# A nanobody against an HTH MarR-type domain protein

An arginine on a strand of the target meets the starting nanobody's CDR3 loop in two ways, through a salt bridge and through hydrogen bonds to the loop's backbone. The target is an HTH MarR-type domain-containing protein from Candidatus Thorarchaeota. All structures and outcomes here are computed rather than measured, with binding judged from the modelled interfaces.

Target sequence: MAFQLPGSALVVLRSLARSGPMSPKEITSTTKLPPRTVSSAIKRLSRLRLLRRVPDLQDMRKCLYGPNLEVAKEMVTKYGSDSMVAVQLSLILAVR

Starting nanobody: QVQLQESGGGLVQAGGSLRLSCAASGIIDGILFQAWYRQTPGKQRERIAIIGPSGITEYVDSVKGRFTISRDDAKNTMYLQMNSLIPEDTAVYYCNLIAESPGDYSQFWGRGTQVTVSS

Structure prediction before any mutation:
Amino acid sequence: MAFQLPGSALVVLRSLARSGPMSPKEITSTTKLPPRTVSSAIKRLSRLRLLRRVPDLQDMRKCLYGPNLEVAKEMVTKYGSDSMVAVQLSLILAVR
Amino acid sequence: QVQLQESGGGLVQAGGSLRLSCAASGIIDGILFQAWYRQTPGKQRERIAIIGPSGITEYVDSVKGRFTISRDDAKNTMYLQMNSLIPEDTAVYYCNLIAESPGDYSQFWGRGTQVTVSS
């Protein structure tokens, strides 16, 4: 079974790598994905440690999510450059 | 501790150009994203340009083709070249920096610089 990210998780991670950290609401409006899809993608990426928080000290209710590019690089190395997940992540690393 | 200082704002006639600078000082480790925001009275601050770690840039449609974000990594300075200015570009412009840090990422803001475009 080849390990790979779901398409919605890829869309979210690529958007964060290109546009920088965003709240779930901003991710939804930027990606045009349904809110439930964004929520699921955030949960999946968080479990894989591919997201990091960016606190907004002026509005502690807003937590932005940024891409964890260091973990993305580690995963490319770990799974090898020709694995499915490494190809997905390498494309995201290239747009940043 | 990182501090950001904008400069280059001012009054300019429509059709003119300005170049904004954002100098970063302090201990800066692991710069990830740098951006320009602007804010008009009564509206939320909007991000208009961003540059990522690999140098790839993005712009909002209203400034695309007229504004260019760039950086000089040796000087820890980011720029916004603003051409073909129109009165609707009148705003306070803020620089923004997101950097690597232990745990969560760190976010820093400049104090802002006023740009006024007269017709």

Numbering is sequential along each chain and follows no antibody scheme. At the start, binder Glu100 pairs with that arginine, Arg52, while binder Tyr105 lies against target Arg52, Val54 and Gly66. Phe33 in CDR1 covers target Gly20, Pro21 and Pro67, and Glu58 in CDR2 forms a salt bridge with target Arg18.

Round 1. Predicted affinity following Ser54Gly + Gly103Ser turns out higher, and this design becomes the running best. Gly54 in CDR2 only grazes target Arg96, much as the serine did, and Ser103 in CDR3 keeps the backbone hydrogen bond to target Arg52. These contacts do not explain the gain.

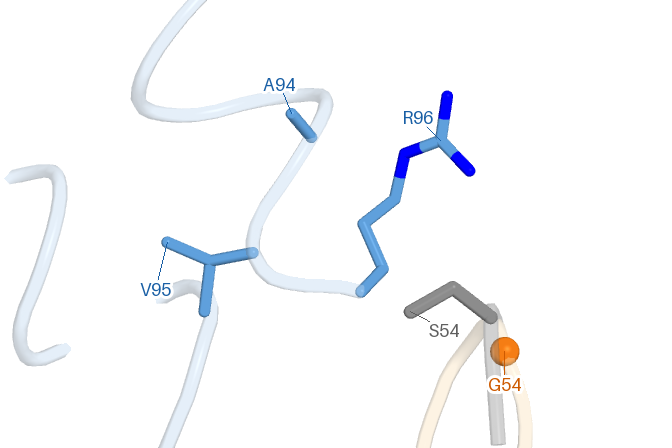
Ser54Gly beside target Ala94, Val95 and Arg96, with the old side chain gray, the new residue orange and target residues blue. Here and below, any dashes link polar atoms that lie close in one sampled model; the text goes by what most predictions agree on, which may be fewer bonds.

Round 2. With Leu32Asn, modelled affinity falls sharply. Leu32 in CDR1 has no lasting target contact, yet the variant cannot be placed reliably on the target. The contacts offer no reason, though the leucine may support its own loop.

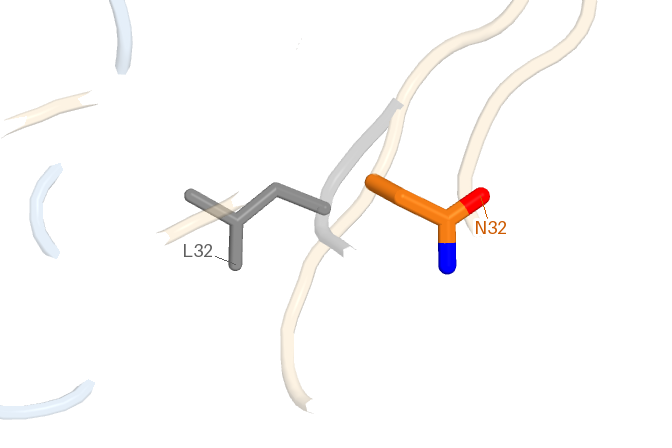
Leu32Asn, with no target residue near enough to draw.

Round 3. The predicted effect of Ile56Asp + Ser101Glu + Tyr105Asn on binding is strongly negative, leaving the pose uncertain. In the running best, Ile56 rests on target Arg96, the Ser101 backbone bonds to target Arg52, and Tyr105 adds to its packing a hydrogen bond to the target's Pro67 backbone. Lost nonpolar surface or added negative charge could be responsible.

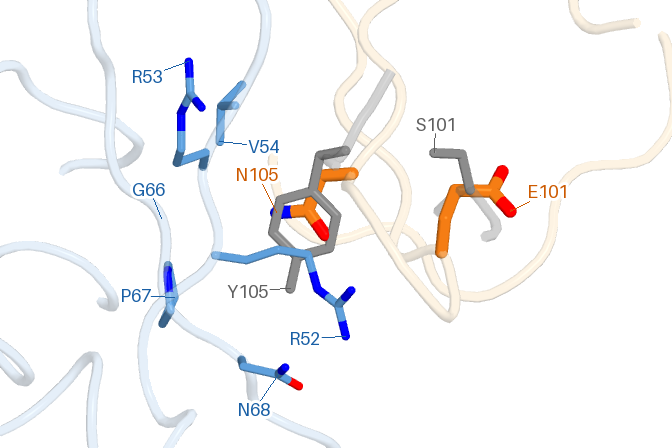
Tyr105Asn and Ser101Glu near target Arg52, Val54, Gly66 and Pro67.

Round 4. Computed affinity following Gly30Asn + Glu58Thr turns out much lower, and no dependable complex emerges. Gly30 in CDR1 makes no regular contact, while threonine cannot reproduce Glu58's salt bridge to target Arg18. Losing that bridge or glycine's flexibility might matter, but neither substitution is isolated.

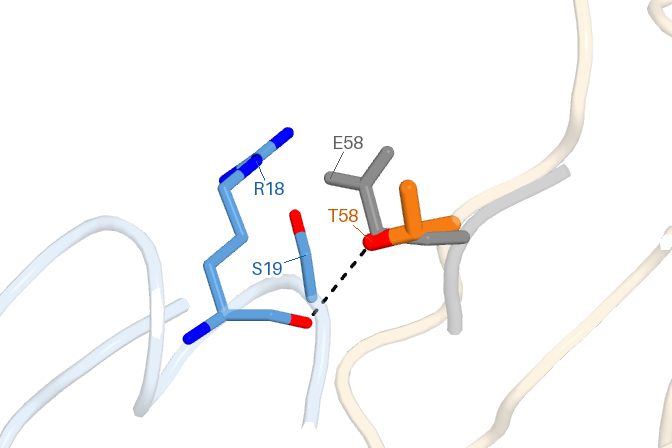
Glu58Thr beside target Arg18 and Ser19.

Round 5. With Phe33Pro + Pro53Val + Glu58Arg, expected affinity drops steeply, and the binder's placement is unresolved. Proline removes the ring covering target Gly20, Pro21 and Pro67, and arginine would bring a like charge toward target Arg18. Either could hurt, whereas the original Pro53 only brushes target Arg96.

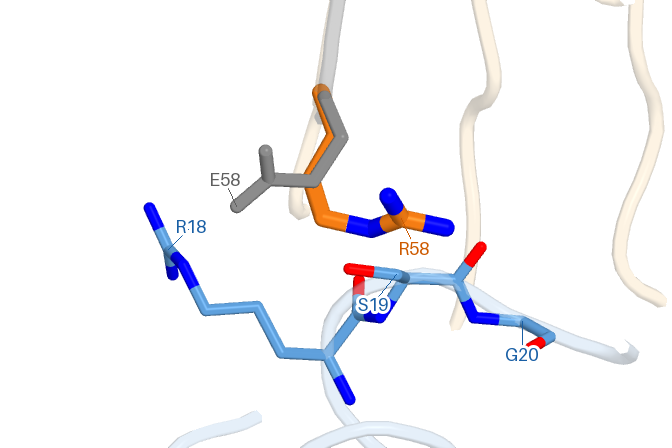
Glu58Arg overlaid on the earlier pose, near target Arg18, Ser19 and Gly20.

Round 6. The effect of Pro53Met + Glu58Gln + Gln107Val on modelled binding is strongly negative. Methionine enlarges a marginal contact residue, glutamine removes the charge facing target Arg18, and valine cannot make Gln107's hydrogen bond to the target's Pro55 backbone. Without a trustworthy pose, the cause remains open.

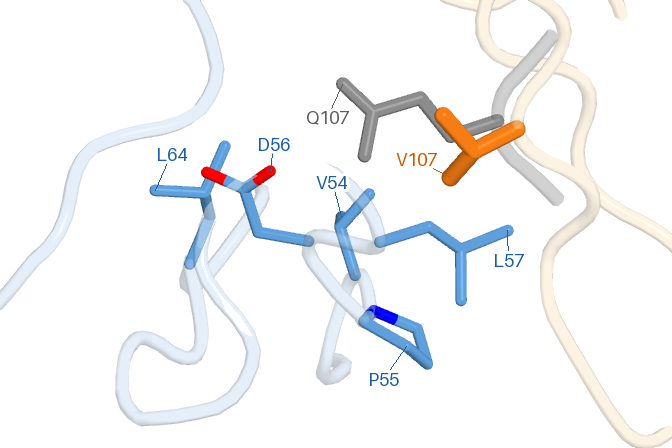
Gln107Val overlaid on the earlier pose, near target Val54, Pro55 and Leu57.

Round 7. Predicted affinity following Gln107Phe turns out far lower, with no convincing binding geometry. Gln107 in CDR3 leans on target Val54 while bonding to the Pro55 backbone. A rigid ring cannot supply that bond and may be too bulky here.

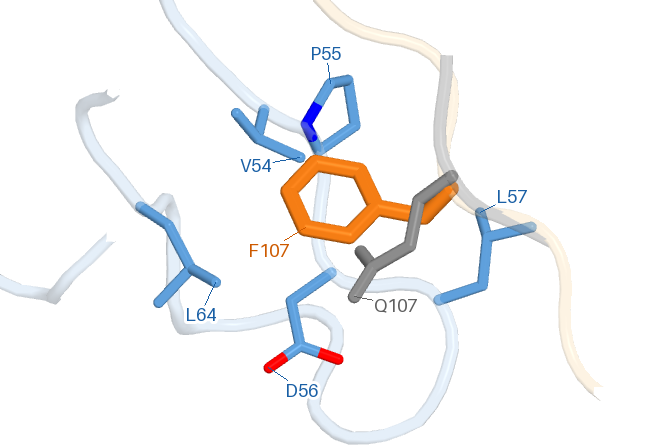
Gln107Phe overlaid on the earlier pose, near target Val54, Pro55 and Leu64.

Round 8. With Pro53Tyr + Ile56Ala + Glu58Thr, computed affinity rises, and all three substitutions enter the running best. Where proline hardly reached the target, Tyr53 settles against target Ala17, Leu69 and Leu93 and hydrogen-bonds to the backbones of Ala17 and Leu93. Binder position 56 shifts from target Arg96 to Arg18, and Thr58 only skims Arg18 and Ser19. The salt bridges to target Arg18 and Arg52 disappear, so covering the hydrophobic patch plausibly outweighs them, although the gain belongs to the combination.

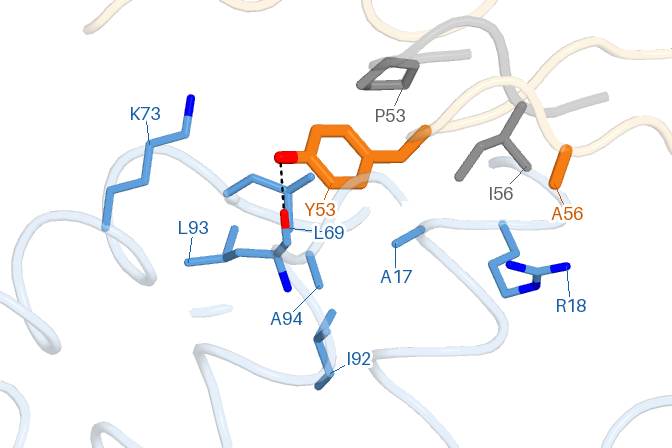
Pro53Tyr and Ile56Ala among target Ala17, Arg18, Leu69 and Leu93.

Round 9. The predicted effect of Tyr105Asn on binding is strongly negative. Asparagine loses the tyrosine's contacts with target Arg52, Val54, Gly66 and Pro67, and framework Arg47 loses its bond to target Ser19. Binder Leu32 now touches target Arg52 and Pro67, which apparently does not compensate.

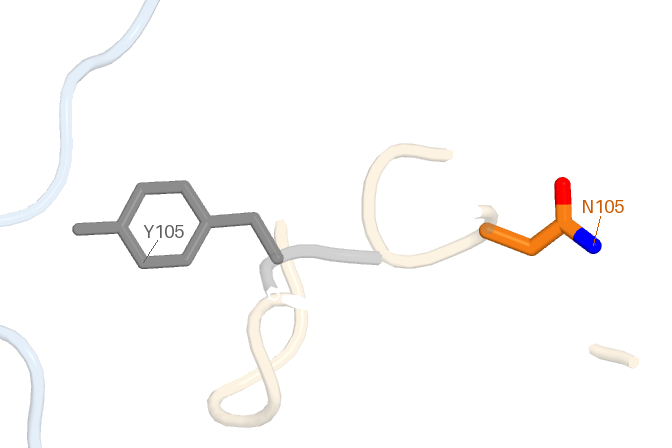
Tyr105Asn, with the old binder overlaid on the new pose and no target residue near enough to draw.

Round 10. Modelled affinity following Ile28Leu + Tyr53Arg turns out much lower, without a reliable pose. Ile28 in CDR1 has no stable target contact, so the likelier cause is replacing the ring against target Leu69 and Leu93 with a charged chain.

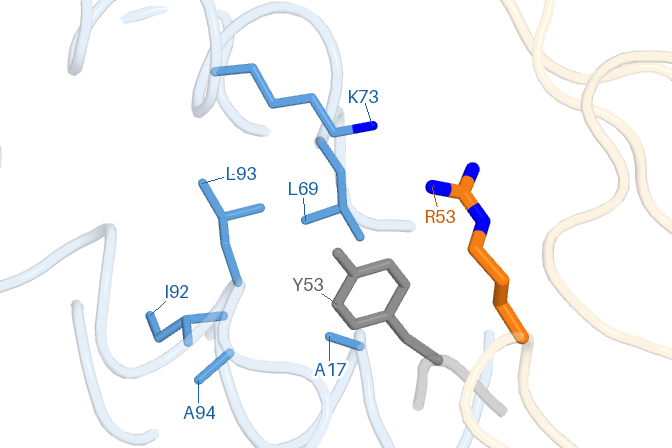
Tyr53Arg overlaid on the earlier pose, near target Ala17, Leu69, Lys73 and Leu93.

Round 11. With Asp104Glu, predicted affinity stays about where it was, and the running best keeps aspartate. Both residues bond to target Arg52 through their backbone, which probably makes side-chain length unimportant.

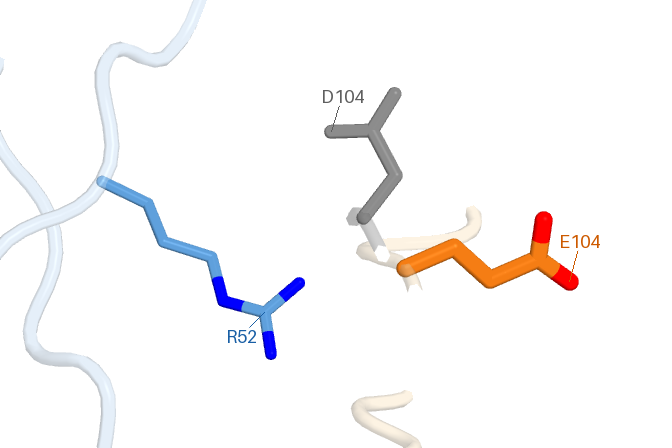
Asp104Glu beside target Arg52.

Round 12. The computed effect of Tyr53Phe + Ser103Arg on binding is strongly negative, and the complex is poorly defined. Phenylalanine lacks the hydroxyl that bonds to the target's Leu93 backbone, while Arg103 would put positive charge near target Arg52, which the serine only grazes. Either could account for the loss.

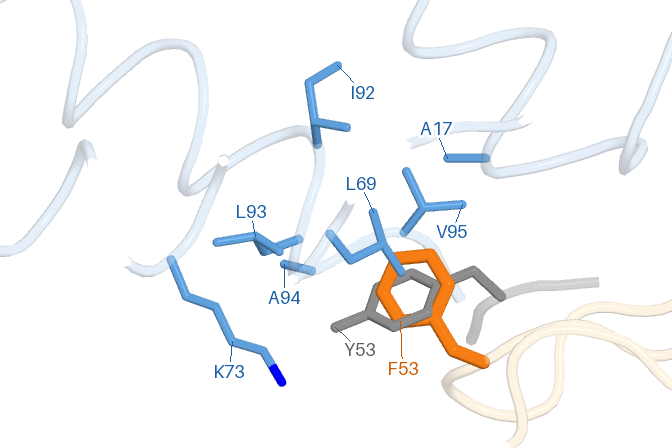
Tyr53Phe among target Ala17, Leu69, Ile92 and Leu93.

Round 13. Expected affinity following Phe33Ala + Tyr53Ile turns out far lower, again with no settled placement. The binder gives up the ring over target Gly20, Pro21 and Pro67 and the ring against target Leu69 and Leu93. The smaller replacements probably cannot cover these surfaces.

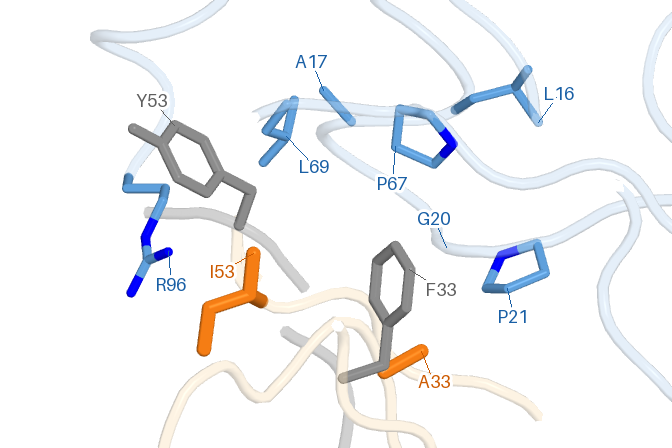
Tyr53Ile and Phe33Ala near target Ala17, Gly20, Pro21, Pro67 and Leu69.

Round 14. With Gly52Asn, predicted affinity rises greatly, giving a new running best. This CDR2 glycine scarcely touched the target, whereas asparagine hydrogen-bonds to the target's Ala17 backbone and lies against Arg18. Neighbouring Tyr53 exchanges its hydrogen bonds to target Ala17 and Leu93 for one to the Ile92 backbone. A small amide seems well suited to filling this gap and engaging exposed backbone near a helix end.

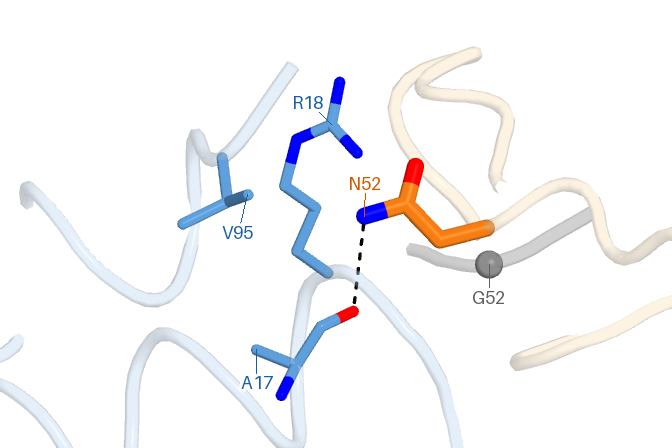
Gly52Asn beside target Ala17, Arg18 and Val95.

Round 15. The effect of Ile50Leu + Ser101Gly + Tyr105Arg on modelled binding is roughly neutral, so none is carried forward. Leu50 still meets target Ser19, and Gly101 retains the backbone bond to target Arg52, but Arg105 has no persistent contact. New interactions may offset the missing ring, including a salt bridge from binder Glu100 to target Lys73 and a bond from binder Ser103 to the target's Arg53 backbone. Tyr105 is therefore replaceable in at least this setting.

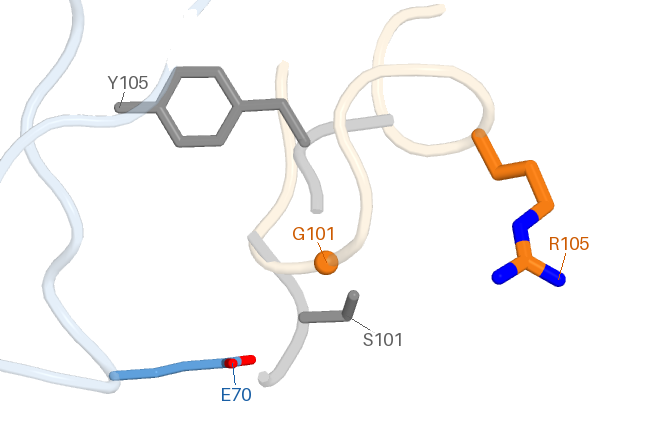
Tyr105Arg and Ser101Gly with target Glu70, the old binder overlaid on the new pose.

Round 16. Computed affinity following Tyr53Ser turns out much lower. Serine finds a hydrogen bond to target Arg96 but abandons the packing against target Ala17, Leu69 and Leu93 and the bond to Ile92. This single substitution suggests that a hydroxyl is insufficient without the ring's reach and surface.

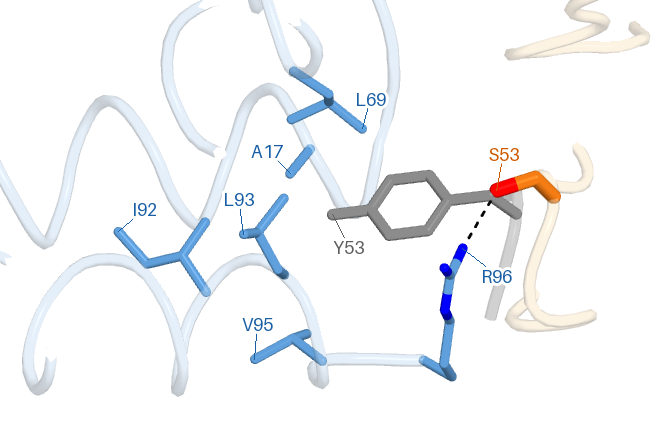
Tyr53Ser among target Ala17, Leu69, Leu93 and Arg96.

Round 17. With Phe33Val + Thr58His, predicted affinity falls. Valine only brushes target Pro21, where phenylalanine spanned Ala17, Gly20, Pro21 and Pro67. Histidine rests on target Arg18 without threonine's hydrogen bonds to Arg18 and Ser19. Binder Leu32 picks up contact with both prolines, perhaps softening the loss.

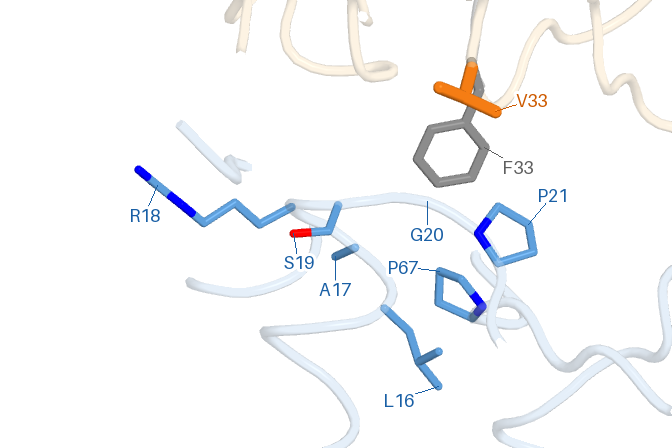
Phe33Val near target Ala17, Gly20, Pro21 and Pro67.

Round 18. The modelled effect of Tyr53Arg on binding is negative. Arginine still reaches target Leu69 and bonds to the Leu93 backbone, but loses the packing against Ala17 and Leu93 and approaches the like charge of target Lys73. Its length may explain why it costs less than serine.

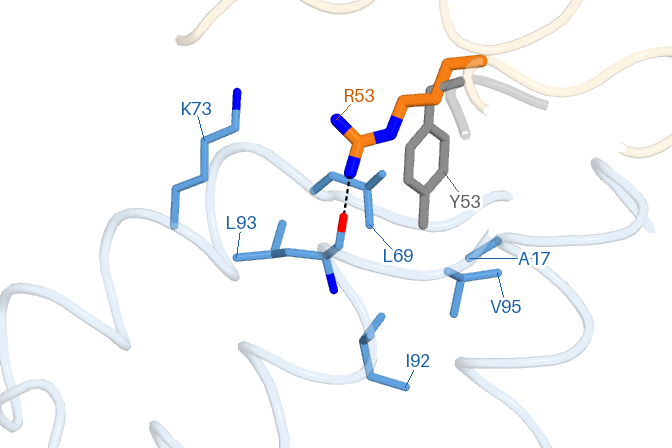
Tyr53Arg among target Ala17, Leu69, Lys73 and Leu93.

The best design overall comes from round 14 and is predicted to bind far better than the start. It carries Gly52Asn + Pro53Tyr + Ser54Gly + Ile56Ala + Glu58Thr + Gly103Ser.

Final nanobody: QVQLQESGGGLVQAGGSLRLSCAASGIIDGILFQAWYRQTPGKQRERIAIINYGGATTYVDSVKGRFTISRDDAKNTMYLQMNSLIPEDTAVYYCNLIAESPSDYSQFWGRGTQVTVSS

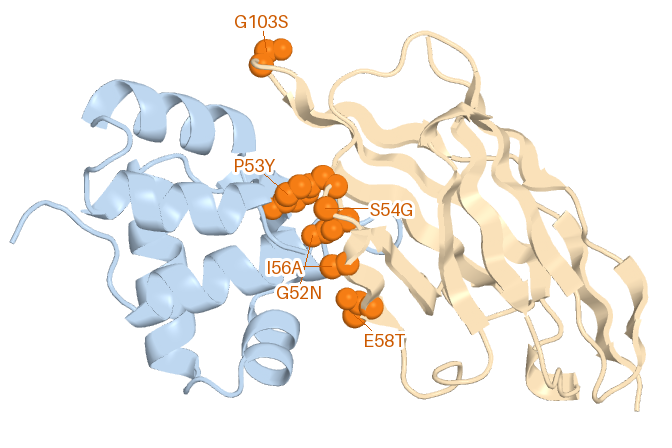
The final complex, with the target pale blue, the binder pale orange and side chains that differ from the start as orange spheres.

Against this target, the predictions favor a binder that covers nonpolar patches and hydrogen-bonds to the backbone beside them. The clearest preferences are in CDR2: asparagine at position 52 for target Ala17 and Arg18, and tyrosine at 53 for target Ala17, Leu69 and Leu93. Alanine at 56 and threonine at 58 fit alongside them, with no need for a salt bridge to target Arg18. Phenylalanine at binder position 33 appears to suit the target's prolines, although it is never varied alone.

In CDR3, the predictions favor keeping the backbone bonds to target Arg52, glutamine at 107, and tyrosine at 105 unless other contacts compensate. They argue against a short polar or positively charged side chain at binder position 53, asparagine at 32 or 105, and phenylalanine at 107.